# Mutating a nanobody against DsrE

The target was the sulfur reduction protein DsrE from the Asgard group of archaea.

Target sequence: MEMERVLIIFRKGPYGHINSLEGIRIAQGLLVLDVEADAVFIDDGVFNLVKDQNPTGIGHHSVMGALEAMHRYDIPIFACKQSMQKRGLTIEDIDPALEVKVISLEELSDLLLQAEATIAL

Starting nanobody: QVQLVESGGGLVQAGGSLRLSCAASGFTSSILIMAWYRQAPGKEREWVAAIIPRSGYIKYADSVKGRFTISRDNAKNTVYLQMNSLKPEDTAVYYCYVLSSSDYWGQGTQVTVSA

This is the structural model for those sequences.
């Protein structure tokens, strides 16, 4: 009812970027402050959710571990359907352990409208 | 070497004001959250106010809304808590908290509000 919700928007892929790790850490910190967080992955951000990606990248395994931790703390993980489709991704490409909810642009709009604040990464 | 140095605590009469400061130094990673917590005798430590530097998002505990203001000085990596209209219930040790690569806590500063 008076629960504040913050939407964290992940726009960048896992390669060469620390933004996803920072976003996940913020989401966990918000829980300590009694603020609920939602995580939505859009554009290249959807690549963070793909199972067992190329092992040659630097920092990729730490993002996967952080995503698993975020899920363990019951932070909802959403993926933009349009972003996935444009990149040739389907739900079969997504790590099922994360229990990602694939959402439409209309559902994404609803998340944005419900959020007290947004943090774009 | 990371350090959080709090100052500004003290004794004040009800209705008075105090300004707490926390100087943060030695951080090599981004500062993600800055906050103030407090712990009254016999109570659990509770958050009071927080700011997320990247977005400017600020949240206050209900008990202090409208009386306390959190702010920061970007140039000095210093976070402030302006406490107005103080009540005896605000008596506590106040702690600075920073989330970065890890959780960091200050040593605490005593605030005592007398009737």

Numbering is sequential along each chain and follows no antibody scheme. The target site combined helical residues (E22, R25, I26, G29, L30, L33), hydrophobic strand residues (V6, A117, I119, L121) and loop residues (E4, D34, V35). All structures and binding outcomes here were predicted in silico, not measured.

Each design was made from the best one so far, the baseline, and compared with it.

## Design 1: S30D

Introduced into CDR1, S30D gave a much lower predicted affinity. The serine had hydrogen-bonded to target E22, whereas the mutant could not be placed reliably. Repulsion between two carboxylates was a likely cause.

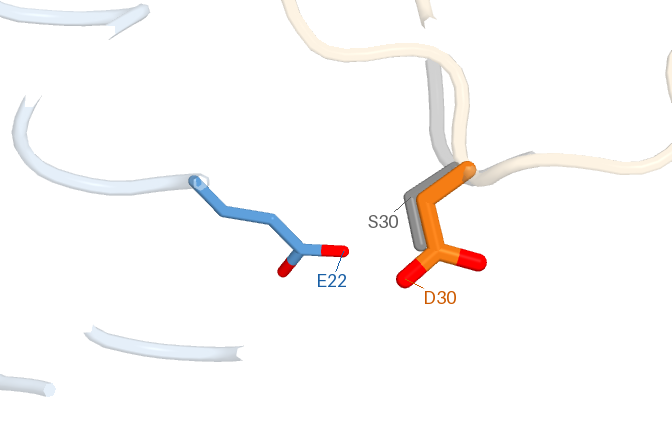
S30D beside target E22, with the old side chain gray, the new one orange and the target blue. Dashes in these pictures mark polar contacts in a single prediction; a bond that most other predictions lack is treated as absent in the text.

## Design 2: I52L/S55P

The CDR2 pair I52L/S55P greatly weakened predicted binding. Binder I52 had rested on target L30 and I119, while S55 grazed target T118 and I119. No dependable complex emerged, perhaps because leucine branches differently or because proline constrained the loop.

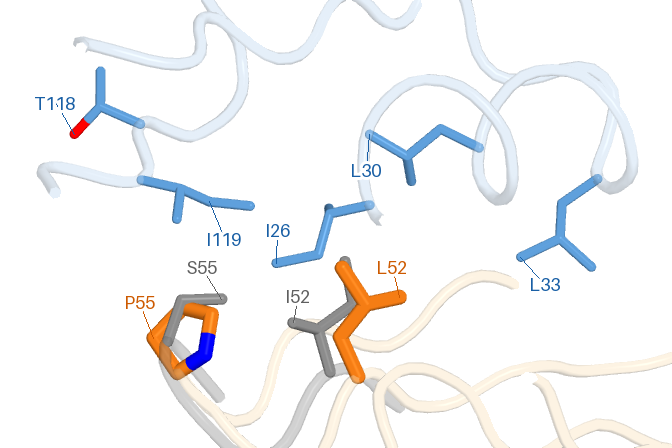
I52L/S55P near target L30, T118 and I119.

## Design 3: K59H

The K59H variant was predicted to bind far more strongly and became the baseline. In CDR2, lysine had lain against target E4 and V35 and hydrogen-bonded to the backbone of L33 and D34. Histidine gave up the D34 bond, kept the rest and added packing against L33. Its compact polar ring may have suited this partly hydrophobic edge.

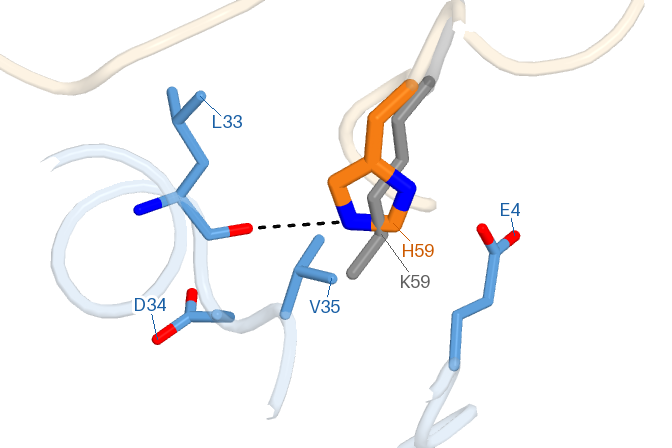
K59H with target E4, L33, D34 and V35.

## Design 4: I52L/H59K/S102G/D103N

With I52L/H59K/S102G/D103N, the modelled interaction was severely undermined, leaving no credible binding mode. The set undid the favorable histidine and altered binder I52, which had touched target I26, L30 and I119. These CDR2 changes were the likelier causes, since S102 and D103 in CDR3 had made no stable contact.

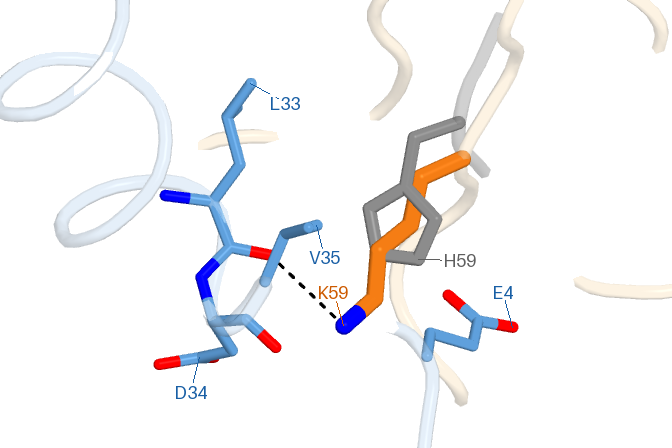
H59K with target E4, L33, D34 and V35.

## Design 5: H59F

If H59F were made, binding would be expected to suffer greatly. The mutant had no reliable placement. Phenylalanine keeps a ring but is larger and cannot reproduce histidine's hydrogen bond to the target L33 backbone, suggesting that aromaticity alone was insufficient.

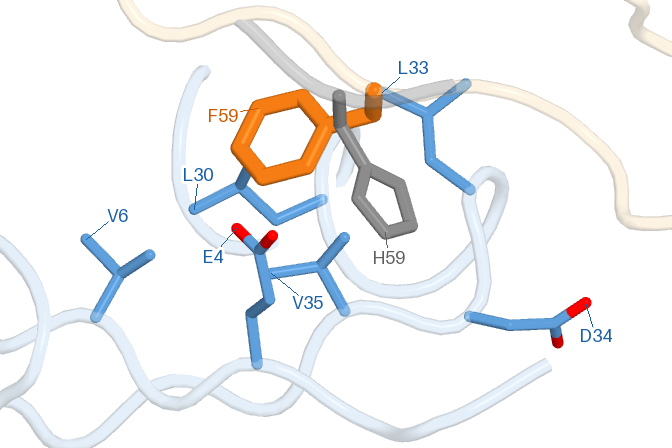
H59F among target E4, L33, D34 and V35.

## Design 6: L99M/S100T

Introduced into CDR3, L99M/S100T improved predicted affinity and was carried forward. Methionine packed against target R25 as leucine had, while position 100 went from a glancing contact to a backbone hydrogen bond with it. R25 also gained a backbone hydrogen bond from binder S102 and a salt bridge from binder D103, as though the loop had settled around the arginine.

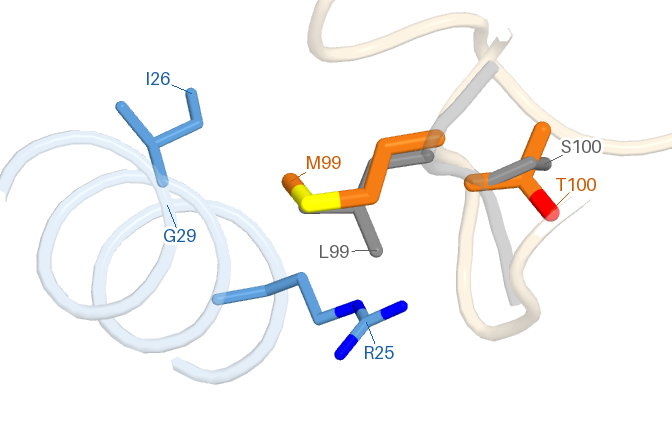
L99M/S100T near target R25, I26 and G29.

## Design 7: I33L/Y57F/T100P/D103N

Spanning all three CDRs, I33L/Y57F/T100P/D103N sharply weakened predicted binding, and no trustworthy complex formed. Phenylalanine lacked the hydroxyl that had bonded to target E4, and asparagine lacked the charge that had paired with target R25. Proline may have disturbed the backbone bond to R25, and leucine the packing on target G29 and L33. These effects could not be separated.

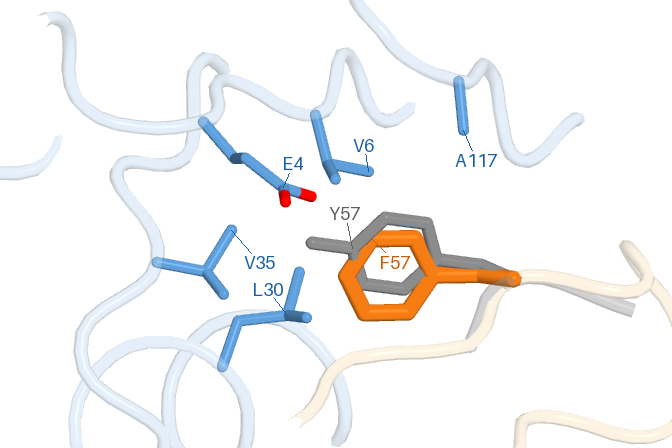
Y57F laid onto the baseline pose, near target E4, V6, L30, V35 and A117.

## Design 8: M99L

The M99L revertant was predicted to bind more weakly than the baseline. Leucine still touched target R25, but binder S102 lost its backbone bond to R25, and binder I33 lost contact with target L33. Methionine therefore contributed in its own right, possibly by positioning the surrounding loops.

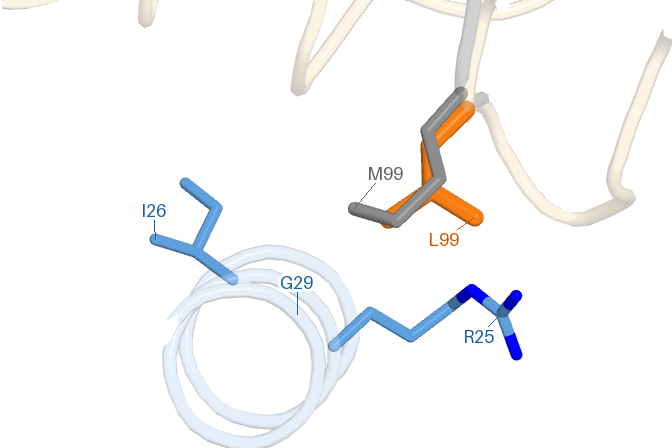
M99L near target R25, I26 and G29.

## Design 9: A50M/R54K/Y57R/Y97F

Owing to A50M/R54K/Y57R/Y97F, the computed interaction deteriorated badly, with no reliable docking. In CDR2, A50 had touched target L33, R54 had paired with target E22, and Y57 had covered target V6, L30, V35 and A117. Crowding at 50 or a charge on the hydrophobic patch could explain the loss. Binder Y97 had only grazed target R25.

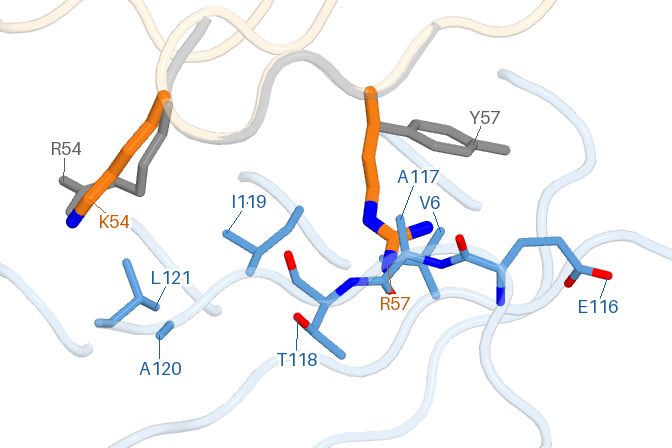
Y57R and R54K laid onto the baseline pose, near target V6, A117, I119 and L121.

## Design 10: Y57L/D103Q

With Y57L/D103Q, binding would be expected to fall steeply. The model found no convincing arrangement. Leucine could not supply tyrosine's hydrogen bond to target E4, nor glutamine the salt bridge to target R25, so both CDR2 and CDR3 probably lost a polar anchor.

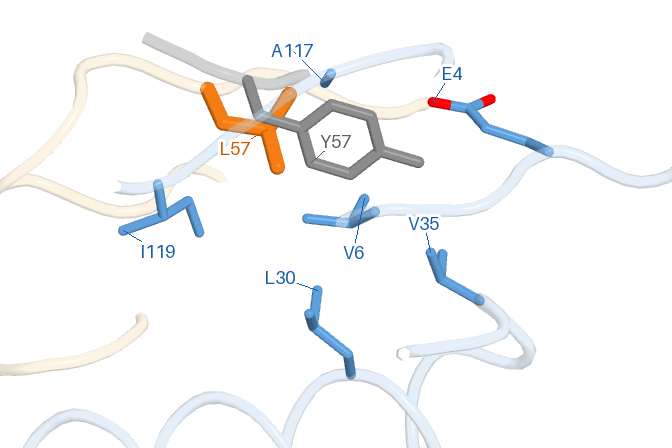
Y57L among target E4, V6, L30, V35 and A117.

## Design 11: Y57I

Introduced alone, Y57I lowered predicted affinity. Isoleucine kept target V6 and A117 and reached I119, but lost L30, V35 and the hydrogen bond to E4. The salt bridge from binder R54 to target E22 also disappeared. Hydrophobicity apparently could not replace tyrosine's reach and polar tip.

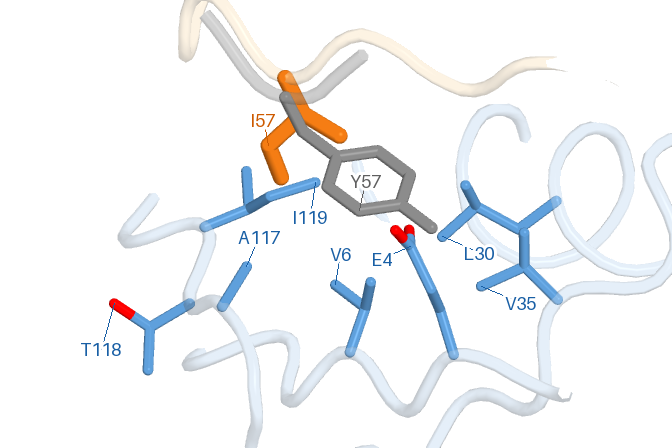
Y57I among target E4, V6, A117 and I119.

## Design 12: S102D/D103F

The CDR3 pair S102D/D103F greatly weakened modelled binding. Both positions had held target R25, through a backbone hydrogen bond and a salt bridge respectively, and neither replacement made lasting contact. An acid placed one residue earlier did not restore the pairing.

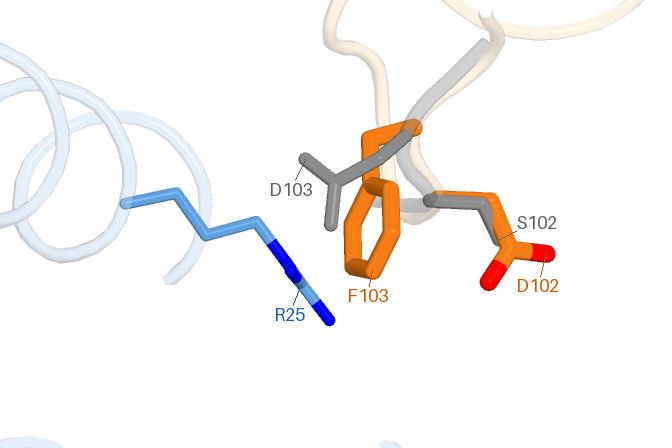
S102D/D103F beside target R25.

## Design 13: L32Q/I33Y/Y57M/H59L

The L32Q/I33Y/Y57M/H59L variant was predicted to bind far more weakly and could not be positioned with confidence. In CDR1, L32 and I33 had lain along the target helix, where added polarity or bulk may have fitted poorly. The CDR2 mutations also removed the groups that had hydrogen-bonded to target E4 and the L33 backbone.

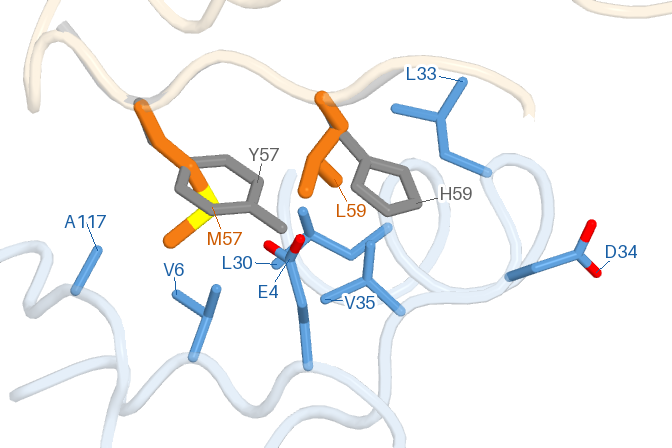
Y57M and H59L laid onto the baseline pose, near target E4, L30, L33 and V35.

## Design 14: L32Q

Through L32Q alone, the predicted interaction was severely undermined. Leucine had packed against target E22, R25 and I26, and glutamine lost the R25 contact. Hydrogen bonds from binder S30 to E22 and binder S102 to R25 vanished too, suggesting that the nonpolar side chain had supported its polar neighbors.

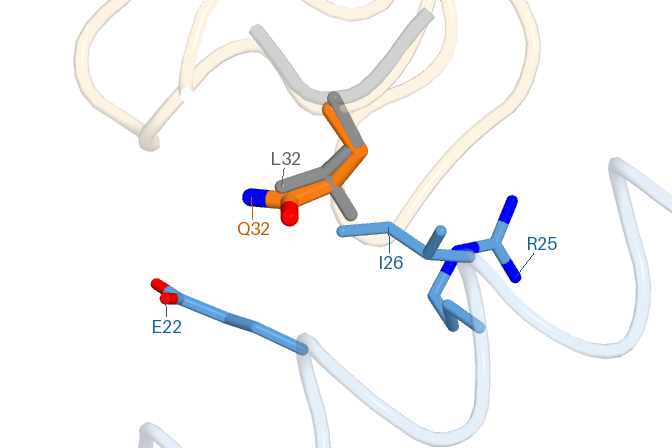
L32Q against target E22, R25 and I26.

## Design 15: M99L/T100R

If M99L/T100R were made, binding would be expected to drop sharply. Both positions had engaged target R25, and the mutant gave no dependable complex. M99L alone had cost less, so the new arginine probably added harm, perhaps by repelling R25.

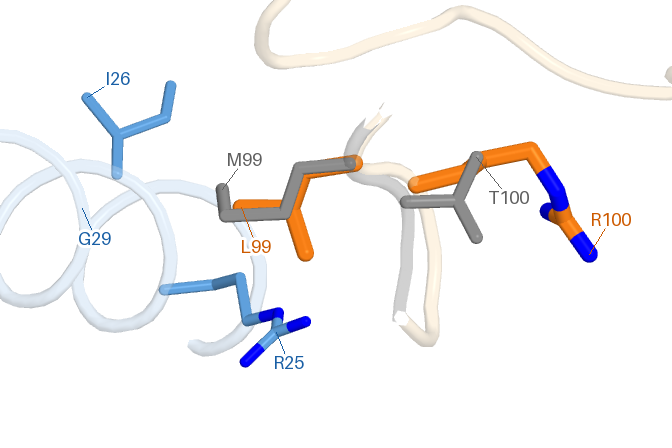
M99L/T100R laid onto the baseline pose, near target R25, I26 and G29.

## Design 16: L32S/I52V/R54K/S55G

Introduced together, L32S/I52V/R54K/S55G gave a much poorer predicted affinity. Every side chain shrank: S32 only brushed the target helix, V52 lost target L30, K54 lacked the salt bridge to target E22, and G55 left target I119. Binder S102 and D103 also lost their bonds to target R25. Given the L32Q result, losing that leucine was a plausible contributor.

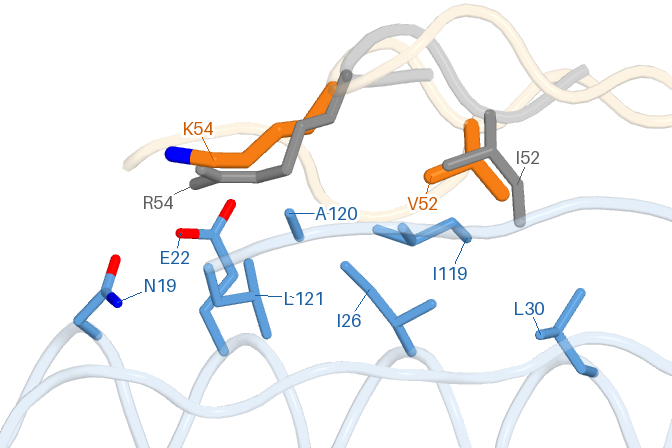
R54K and I52V near target E22, I26, L30, I119 and L121.

## Design 17: I33V/R54M/Y57F/Y97Q

The three-loop set I33V/R54M/Y57F/Y97Q greatly weakened predicted binding. Binder V33 scarcely reached target L33, and Q97 made no stable contact. M54 touched target I26 and L121 but could not pair with E22. F57 kept tyrosine's packing without its bond to target E4, and a new bond from binder H59 to E4 evidently did not offset the combined losses.

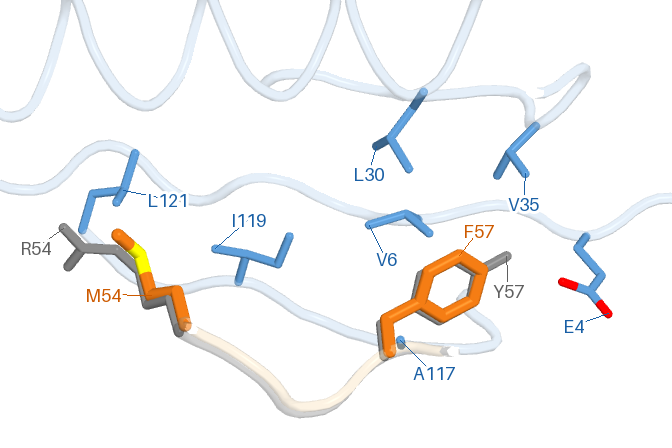
Y57F and R54M near target E4, V6, L30 and L121.

## Design 18: S30R/I52V/R54I/S101A

The S30R/I52V/R54I/S101A variant was predicted to bind more strongly than the baseline and was kept. Binder R30 replaced serine's hydrogen bond to target E22 with packing and a salt bridge, while position 54 gave up its own E22 bridge but stayed on target L121. V52 kept target I119 but lost I26 and L30, and position 101 still only grazed target R25. CDR1 may have offered a better approach to E22, although no mutation was tested alone.

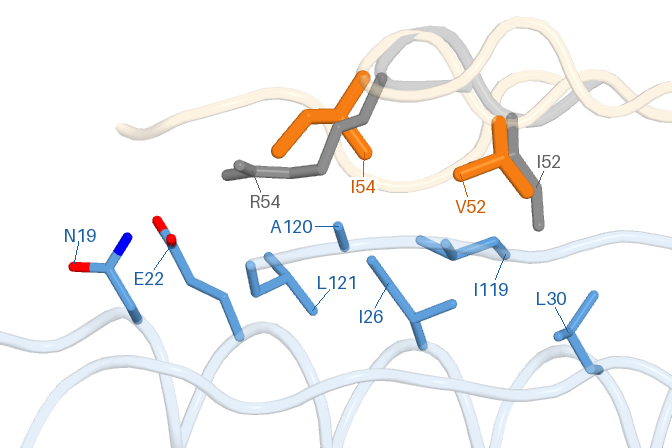
R54I and I52V near target E22, I26, I119 and L121.

## The final design

Design 18 was the best overall. It carried S30R/I52V/R54I/K59H/L99M/S100T/S101A, had a confidently modelled interface and was predicted to bind far better than the starting nanobody.

Final sequence: QVQLVESGGGLVQAGGSLRLSCAASGFTSRILIMAWYRQAPGKEREWVAAIVPISGYIHYADSVKGRFTISRDNAKNTVYLQMNSLKPEDTAVYYCYVMTASDYWGQGTQVTVSA

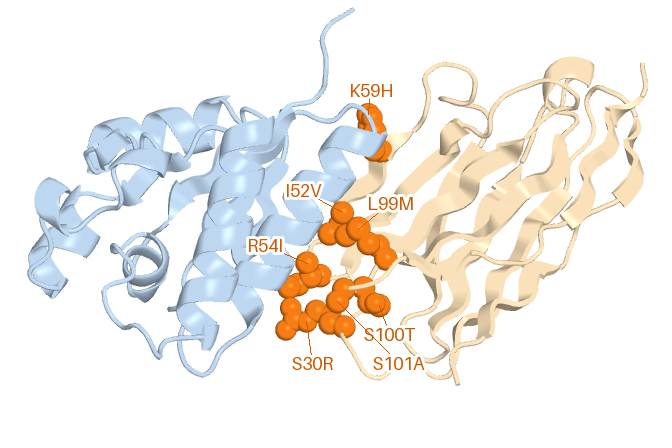
The final complex, with the target pale blue, the binder pale orange and the mutated side chains as orange spheres.

## What this target wants from a binder

Along the target helix, the predictions favored an arginine partner for E22, supplied from binder position 30 in the best design, with leucine at 32 beside it. Target R25 was best held by CDR3, through methionine at 99, backbone hydrogen bonds from 100 and 102, and aspartate at 103.

In CDR2, they favored tyrosine at 57, spanning the hydrophobic patch to reach target E4, and histidine at 59, combining packing with hydrogen bonding. Branched nonpolar residues at 52 and 54 covered target I119 and L121 in the final design.

The predictions argued against aspartate at binder position 30, a polar residue at 32, phenylalanine at 59 and replacing Y57. Less certainly, because the mutations came in groups, they also disfavored leucine at 52, proline in the contact loops, arginine at 100 and loss of the charge at 103.